Side-chain swaps in a nanobody against an ABM domain-containing protein

The target, an ABM domain-containing protein, or possibly one domain of it: MDVSVYTLGIWLVKPGHEDDFVKAWKDMADRTHKDYPGGRGLLMRDRDVPNRFISTGPWASLEQVEQWRASAAFTEGLASVRDIIEHFEPHTLDEAATIG

The starting nanobody, numbered sequentially along its chain: EVQLQASGGGLVQAGGSLRLSCAASRSTSKIWYSGWYRQAPGKQRELVASIFNETFKLYPDSVKGRFAISRDNAENTVYLQMNSLKPEDTAVYYCNTINVGTGNFWGQGTQVTVSS

The predicted pose of the binder on its target:
């Protein structure tokens, strides 16, 4: 699969809810992967700010990102974490450079 | 080339209110996401309000109940109503949108100063 665009999310989770958040994020990501199996998503936990997480995923096109953002996988996934997060900051990114 | 224009900042006494607005410099596609951020000198930028699609809103606990994000989709304008302002709210406020088909847009900041 040729990757054209990336999504990135910065999540601030309410202290004490981190394990619940990881489970909910994985459920959302698994639903997303069924519809868009072409790439691997990643959820990373900040080593210095233990309730901050960064998610990222590769996409074949901006159109797929937009379809996903309107989908039940995304909208229900975001709703499922509403009460355990402080905020979610979304980004849509182009590749600027690569190595390897 | 689309640029967001944030306005409505200024000097206000503690306990007062301000309404910030953010509009595109030209016609744009539908907004999927809008966020308001602030940055005080020597501090990291922080998200203080966000709205996804039209109705899903998030606020950090520090401003919940005092700040309200809204938007007018016909005018592609995003608002931040700030009530019960505190000196700690003093910062430059920035707006951001993610629009269908185009991507991210950011505005120039507007200064909010809350005097005690």
């Amino acid at each position: 699969m040729d990757v054209s665009v990336y999504t990135l999310g910065i999540w601030l989770v309410k202290p004490g809810h981190e394990d619940d958040f990881v489970k909910a994020w994985k459920d959302m990501a698994d639903r997303t992967h069924k519809d868009y199996p072409g790439g691997r998503g990643l959820l990373m936990r900040d080593r210095d700010v233990p309730n901050r997480f960064i998610s990222t995923g590769p996409w074949a096109s901006l159109e797929q990102v937009e379809q996903w953002r309107a989908s039940a996988a995304f909208t229900e996934g975001l709703a499922s974490v509403r009460d355990i997060i402080e905020h979610f900051e979304p980004h849509t990114l182009d590749e600027a450079a690569t190595i390897g | 080339e689309v640029q967001l224009q944030a306005s409505g900042g200024g000097l206000v006494q503690a306990g007062g209110s301000l309404r910030l607005s953010c509009a595109a410099s030209r016609s744009t596609s539908k907004i999927w996401y809008s966020g308001w951020y602030r940055q005080a000198p020597g501090k990291q930028r922080e998200l203080v309000a966000s709205i996804f699609n039209e109705t899903f809103k998030l606020y950090p606990d520090s401003v919940k109940g005092r700040f309200a994000i809204s938007r007018d989709n016909a005018e592609n304008t995003v608002y931040l109503q700030m009530n019960s302002l505190k000196p700690e709210d003093t910062a430059v406020y920035y707006c951001n949108t993610i629009n269908v088909g185009t991507g991210n847009f950011w505005g120039q900041g507007t200064q909010v100063t809350v005097s005690s």

Every structure and every change in binding described here was computed, and none was measured.

Candidate 1. Y33W+V100F was a poorer predicted binder than the starting design. In CDR1, Tyr33 had rested against Pro90, on a strand of the target. Trp33 kept that contact and added a hydrogen bond to the backbone of target Phe88. In CDR3, Val100 had only grazed target Glu66, whereas the larger Phe100 reached target Arg69, Pro90 and Thr92. Elsewhere, the framework lost a salt bridge from its Arg45 to target Glu89, and its Asp61 let go of target Glu86. Fitting two bulkier rings near the same proline may have cost more than the new contacts returned, though the pairing did not show which swap was responsible. The starting design remained the incumbent.

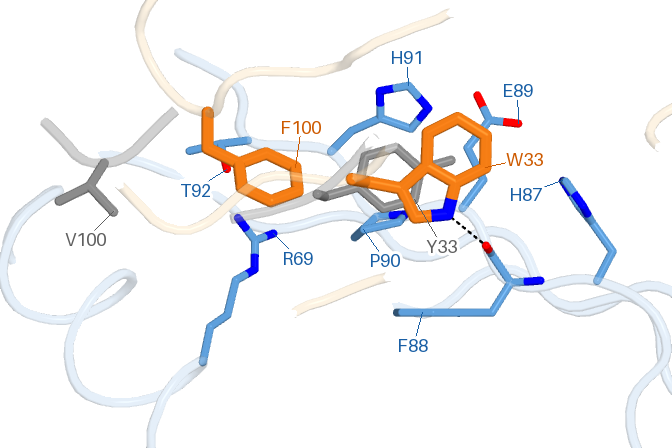
Y33W+V100F near target Arg69, Phe88, Pro90 and Thr92, with old side chains in gray, new ones in orange and target residues in blue. Throughout, dashed lines are the polar contacts of just the one model drawn; the text follows the consensus of the predictions, so the two can differ.

Candidate 2. F56I+V100F gave a better predicted binder. In CDR2, Phe56 had lain against the target's helical residues Leu78, Ala79 and Arg82. Ile56 kept the first two and exchanged Arg82 for Thr75, plausibly a good setting for a compact, branched hydrophobic side chain. Phe100 this time settled against target Glu66, Arg69 and Ala70, away from the proline. The binder's Phe52 also reached target Phe74, and its Asn53 formed hydrogen bonds to target Thr75 and the Arg69 backbone, although its Ile98 left target Pro90. The gain seemed to come from a closer fit along the target's helical surface, but neither swap could be credited alone. Both were carried forward in the new incumbent.

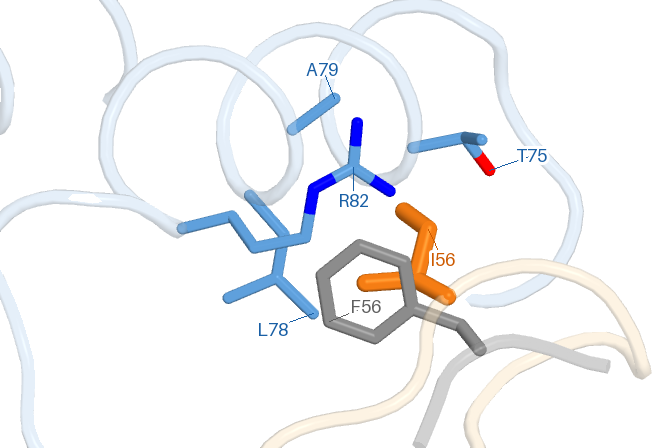
F56I beside target Thr75, Leu78, Ala79 and Arg82.

Candidate 3. With N99T+T102S, the nanobody again became a better predicted binder. Both swaps were in CDR3. Asn99 had brushed target Arg69, and Thr99 had no consistent contact with the target. Ser102, a methyl group smaller than the threonine it replaced, still leaned on target Leu62. The new interaction was in CDR1, where the binder's Trp32 formed a hydrogen bond to the backbone of target Arg69. A small adjustment of the loops could have been involved, but contacts at the swapped positions did not explain the improvement. This candidate became the incumbent.

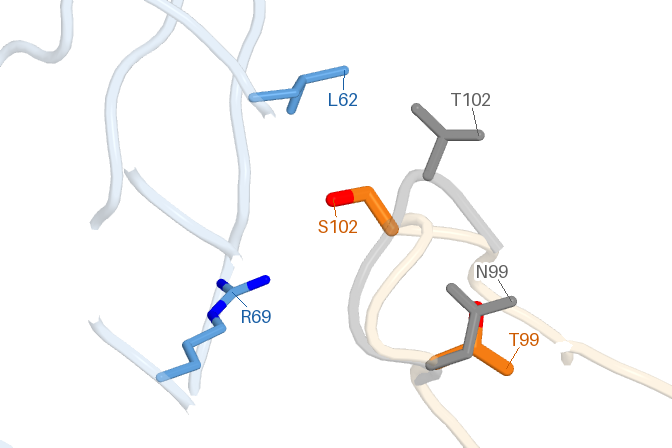
N99T+T102S, shown with target Leu62 and Arg69.

Candidate 4. W32Y+S102K was a far poorer predicted binder than the incumbent. Trp32 had bridged the target's helical and strand surfaces, touching Arg69, Phe74 and Pro90. Tyr32 touched the same residues but lacked the hydrogen bond to the Arg69 backbone. Lys102 gave up the serine's contact with target Leu62 and found no lasting partner. In the framework, Lys64 gained a salt bridge to target Asp83, while Arg45 lost its own to target Glu89. Either the smaller ring or the long, charged lysine could have done the damage, and both swaps were dropped.

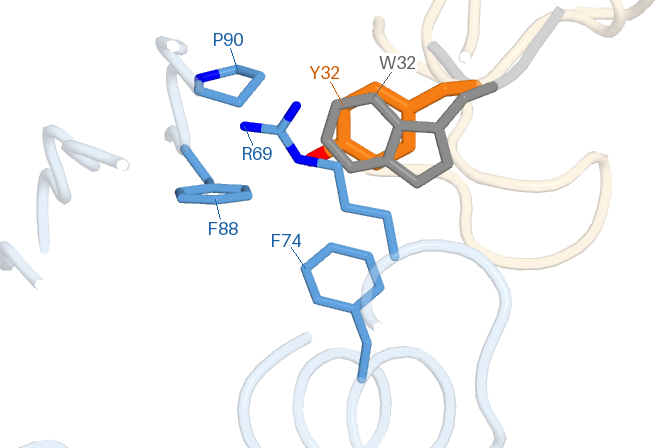
W32Y among target Arg69, Phe74, Phe88 and Pro90.

Candidate 5. W32E on its own made a much poorer predicted binder. Glu32 formed a salt bridge with target Arg69 and a hydrogen bond to target Thr92, and it still touched Pro90. However, it no longer reached target Phe74, and the nanobody moved on the target. The binder's Phe52 also lost Phe74, its Asn53 lost the hydrogen bond to target Thr75, and its Arg45 lost the salt bridge to target Glu89. A charged group pays a price for leaving water, and the new polar interactions apparently could not replace the tryptophan's broad ring. The incumbent stayed.

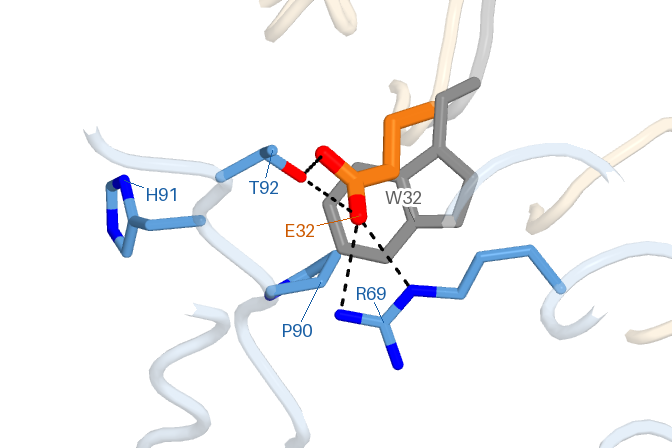
W32E with target Arg69, Pro90 and Thr92, the old binder laid onto the new pose.

Candidate 6. N53V+F100S produced a far poorer predicted binder. In CDR2, Asn53 had used its amide to hydrogen bond with target Thr75 and the Arg69 backbone. Valine has no polar side-chain atoms, and Val53 merely sat against Thr75. Ser100 only skimmed target Glu66, where the phenylalanine had covered Glu66, Arg69 and Ala70. The binder's Ile56 also slipped off target Ala79. The pair removed both polar anchoring and nonpolar cover from one region, which probably explained the loss, though the share of each was unknown. Neither swap was kept.

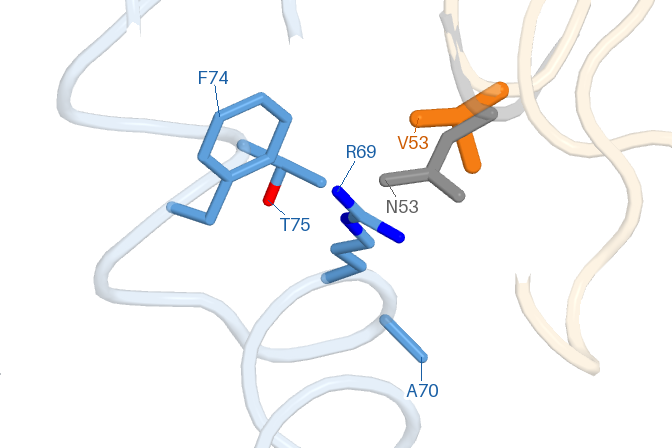
N53V next to target Arg69, Ala70, Phe74 and Thr75.

Candidate 7. W32Q+S102H was a poorer predicted binder. Of the tryptophan's target partners, Gln32 retained only Pro90, losing Arg69 and Phe74. His102 left target Leu62 and formed a hydrogen bond to target Asp94. The binder's Tyr33, Ile98 and Phe100 picked up contacts with target His87, Glu89 and Leu62, respectively. As with glutamate at position 32, though, binder Phe52 parted from target Phe74 and binder Asn53 from target Thr75. This repetition suggested that Trp32 helped hold CDR2 against the helical surface. The effect of the histidine could not be separated out, and the incumbent was unchanged.

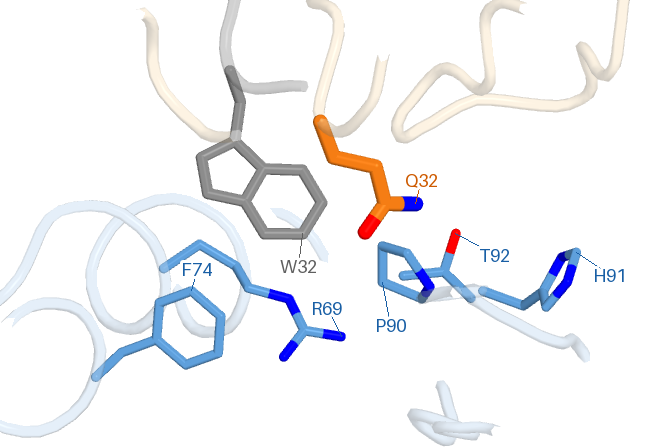
W32Q near target Arg69, Phe74, Pro90 and Thr92.

Candidate 8. Tested alone, W32Y was a far poorer predicted binder. Tyr32 again touched target Arg69, Phe74 and Pro90 without making the backbone hydrogen bond. The binder's Asn53 lost its bond to target Thr75, and its Asp61 fitted less closely against target Glu86. The tyrosine was therefore enough to cause a large drop without the lysine of candidate 4. Reaching the same neighbors did not guarantee the same fit, perhaps because a single ring filled the space less completely than tryptophan's fused rings. Trp32 was retained.

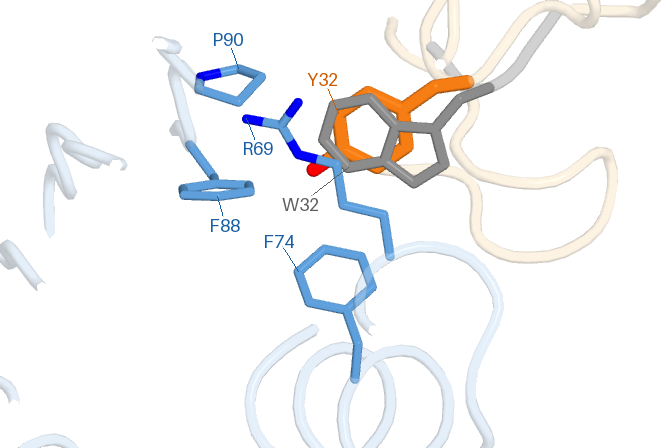
W32Y with target Arg69, Phe74, Phe88 and Pro90.

Candidate 9. W32Y+T55D also came out as a much poorer predicted binder. Tyr32 behaved as before, keeping the tryptophan's neighbors but not its hydrogen bond. In CDR2, Thr55 had been at the fringe of target Thr75 and Arg82. Asp55 stayed only marginally in touch with Arg82 and formed no salt bridge, despite their opposite charges. Binder Asn53 again lost target Thr75, and binder Asp61 lost target Glu86. Since the tyrosine alone had already been very costly, this showed little about aspartate except that it offered no rescue. Both swaps were discarded.

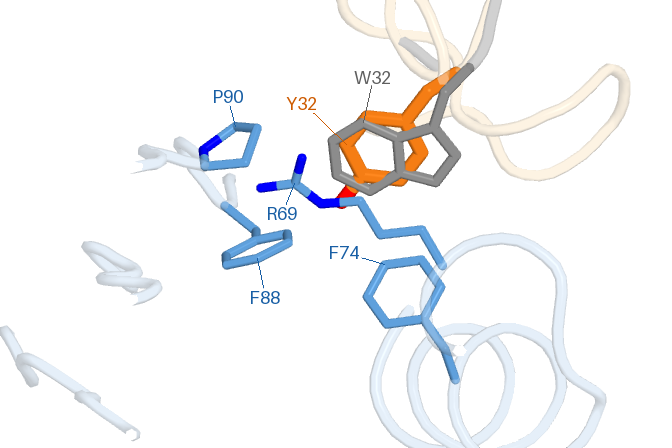
W32Y, drawn with target Arg69, Phe74, Phe88 and Pro90.

Candidate 10. Y33F yielded a better predicted binder. The swap removed only a hydroxyl group, and Phe33 rested on target Pro90 just as the tyrosine had. That hydroxyl had shown no hydrogen bond to the target, so removing it may have spared the cost of burying an unpaired polar group while preserving a favorable ring-to-proline contact. In the framework, Leu47 gained a contact with target Glu89. The binder's Trp32 lost its hydrogen bond to the target Arg69 backbone, which suggested that this bond was not the main reason for the tryptophan's value. Phe33 was carried forward in the new incumbent.

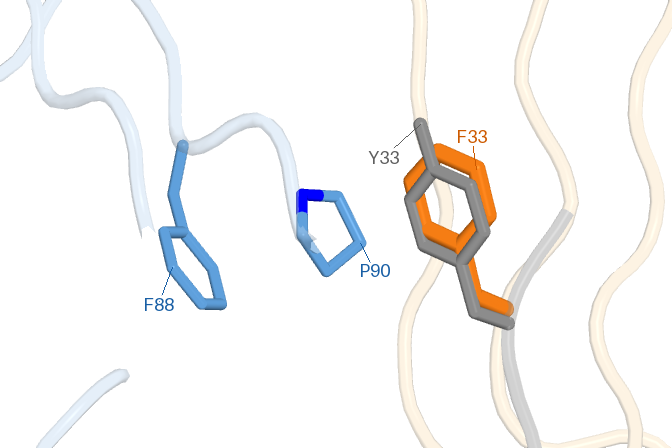
Y33F beside target Phe88 and Pro90.

Candidate 11. W32E+N53E was a far poorer predicted binder. The complex could not be modelled reliably, so no contacts could be assigned to either glutamate. In the incumbent, Trp32 had lain against target Arg69, Phe74 and Pro90, while Asn53 had hydrogen bonded to target Thr75 and the Arg69 backbone. Glutamate lacks the ring surface of the first and, when charged, cannot donate a hydrogen bond like the second. Both supports were plausibly lost, although W32E had been very damaging even alone. The incumbent stood.

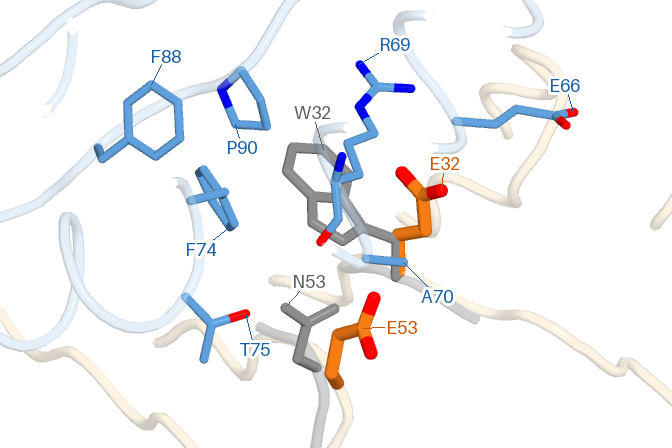
W32E+N53E near target Arg69, Phe74, Thr75 and Pro90, the variant laid onto the earlier design's pose.

Candidate 12. F33W resulted in a much poorer predicted binder. Trp33 touched target Pro90, as Phe33 had, and the only other change was an added contact between binder Phe100 and target Glu66. The contacts thus did not account for the drop. One possibility was that the larger ring was awkward to accommodate at this position, which would also fit the setback in candidate 1. Phe33 stayed in place.

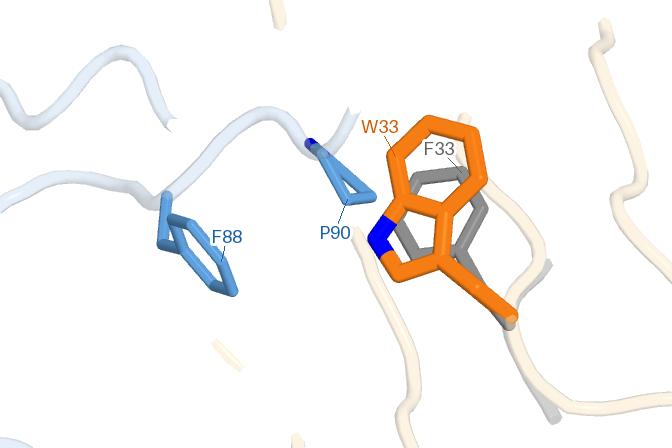
F33W beside target Phe88 and Pro90.

Candidate 13. W32N left the nanobody a far poorer predicted binder. The small, polar Asn32 still touched target Arg69 and Pro90 but fell short of Phe74, and the binding orientation changed. In the framework, Tyr37 moved from target Glu89 to His87, and Leu47 lost Glu89. Binder Asn53 once more gave up its hydrogen bond to target Thr75. The spread of these changes supported the idea that the bulk of Trp32 helped position the whole nanobody. The swap was not adopted.

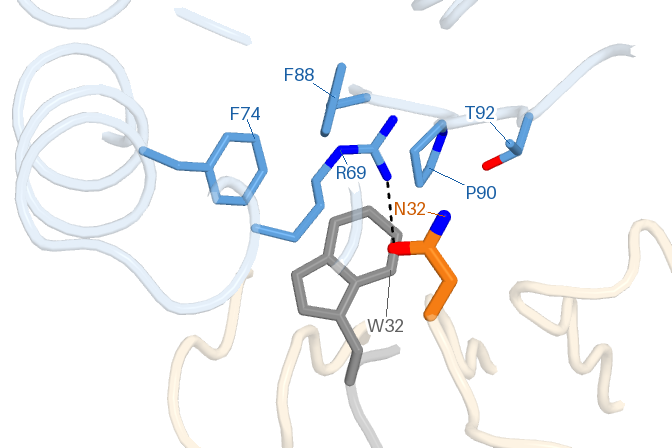
W32N among target Arg69, Phe74, Pro90 and Thr92.

Candidate 14. K57T+G101S was a better predicted binder. In CDR2, Lys57 had hovered at the edge of target Arg82, putting two positive charges near each other. The short, neutral Thr57 hydrogen bonded to that arginine through both its backbone and its side chain. In CDR3, Gly101 had made glancing contact with target Leu62 and Glu66, and Ser101 was similarly peripheral, near Glu66 and Arg69. Next to it, the backbone of binder Phe100 gained a hydrogen bond to target Arg69. Relief of charge repulsion and a steadier CDR3 were both reasonable explanations, but the swaps were not tested separately. Both entered the incumbent.

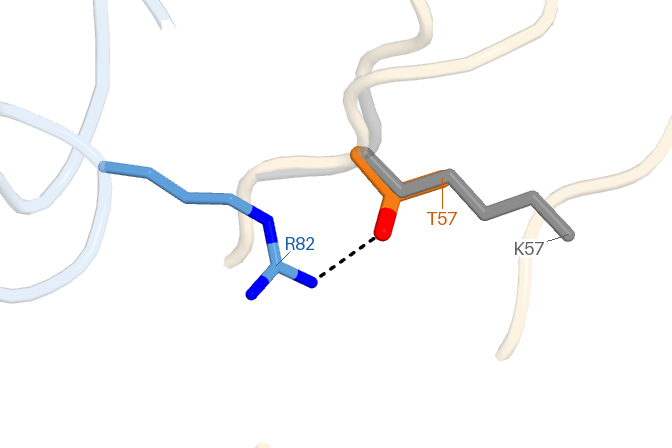
K57T next to target Arg82.

Candidate 15. W32F made a poorer predicted binder. Phe32 preserved the contacts with target Arg69, Phe74 and Pro90. In CDR3, however, the hydrogen bonds to target Arg69 from Ser102 and from the Phe100 backbone both disappeared, and Ser102 leaned on target Leu62 instead. Even a wholly nonpolar aromatic ring did not substitute for tryptophan, again pointing to size and shape as the likely requirement. The incumbent kept Trp32.

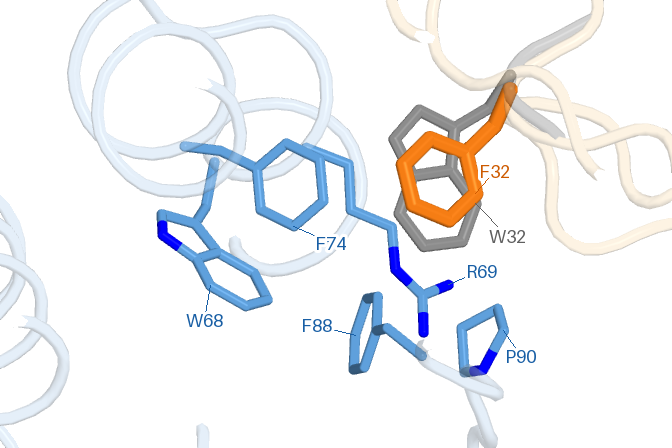
W32F among target Trp68, Arg69, Phe74, Phe88 and Pro90.

Candidate 16. With F52L, the design was a far poorer predicted binder. In CDR2, Phe52 had spanned a hydrophobic patch formed by the target's helical Phe74 and Leu78 and its strand residues Phe88 and Pro90. Leu52 reached only Leu78 and Phe88. The binder's Trp32 picked up target Phe88, but the rest of CDR2 loosened: Asn53 and Ile56 both lost target Thr75, and Thr57 lost its backbone hydrogen bond to target Arg82. Hydrophobic character alone seemed insufficient here, with the flat ring needed to cover the patch. Phe52 was retained.

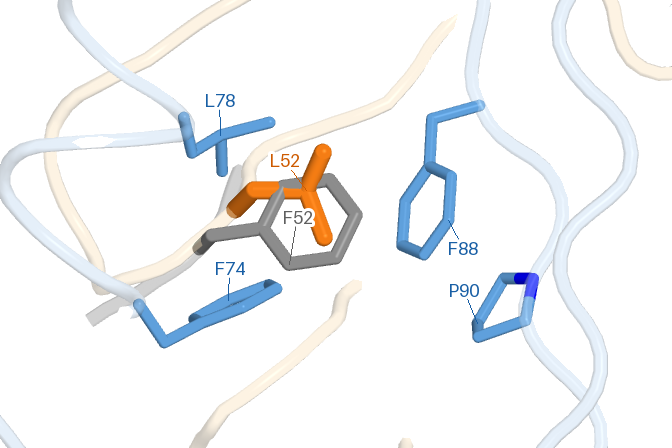
F52L against target Phe74, Leu78, Phe88 and Pro90.

Candidate 17. F33L+I56L was a much poorer predicted binder. Leu33 still touched target Pro90, though without an aromatic face. Leu56 kept target Leu78 and Ala79 but traded Thr75 for Arg82, returning to the partners of the original Phe56. The binder's Phe52 lost target Pro90, and its Tyr37 and Leu47 both lost target Glu89. New framework contacts, from Leu58 to target Leu78 and a salt bridge from Lys64 to target Asp83, did not compensate. The altered shapes may have unsettled the fit along the target's strand, but neither swap could be blamed individually, and neither was kept.

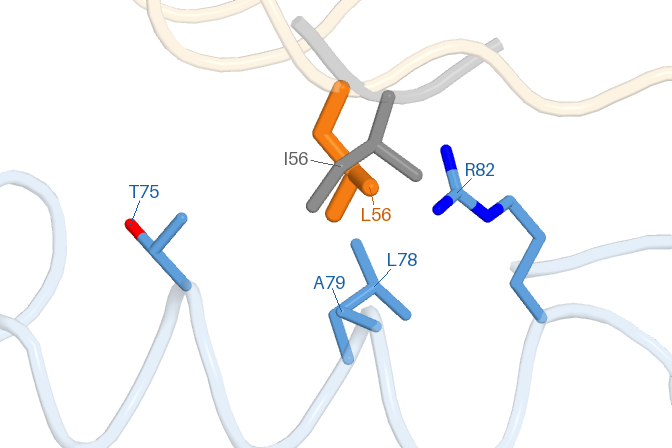
I56L beside target Thr75, Leu78, Ala79 and Arg82.

The best design overall was candidate 14, carrying Y33F+F56I+K57T+N99T+V100F+G101S+T102S. It was a far better predicted binder than the starting nanobody, and its interface was modelled with confidence.

Its sequence: EVQLQASGGGLVQAGGSLRLSCAASRSTSKIWFSGWYRQAPGKQRELVASIFNETITLYPDSVKGRFAISRDNAENTVYLQMNSLKPEDTAVYYCNTITFSSGNFWGQGTQVTVSS

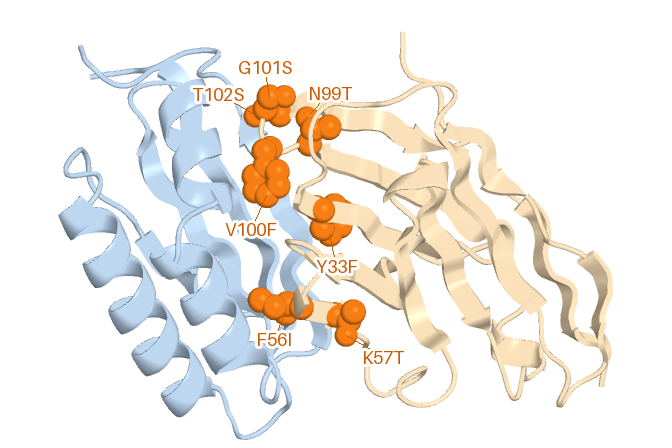
The whole final complex, with the target in pale blue, the binder in pale orange and the side chains that differ from the start as orange spheres.

Taken together, the predictions favored an aromatic core on the binder, with a particular ring at each position. Trp32 spanned target Arg69, Phe74 and Pro90, and every candidate that replaced it fared worse. Phe52 covered target Phe74, Leu78, Phe88 and Pro90, a job that leucine did poorly. At binder position 33, against target Pro90, phenylalanine was preferred to both tyrosine and tryptophan.

Around that core, the favored designs combined nonpolar cover with small, neutral hydrogen-bonding groups, although the evidence came from paired swaps. Binder Ile56 lay along target Thr75, Leu78 and Ala79, and binder Phe100 covered target Arg69 and Ala70. The binder's Asn53 bonded to target Thr75 and the Arg69 backbone, its Thr57 to target Arg82, and its Ser102 to target Arg69. Framework residues Tyr37, Leu47, Leu58, Pro60 and Asp61, which were never varied, extended the interface along the target from Ile85 to Glu89.

The predictions argued against shrinking binder positions 32 or 52, enlarging position 33, or exchanging a core ring for a charge, even one that formed a salt bridge. New polar contacts did not make up for a poorer fit over the target's hydrophobic patch.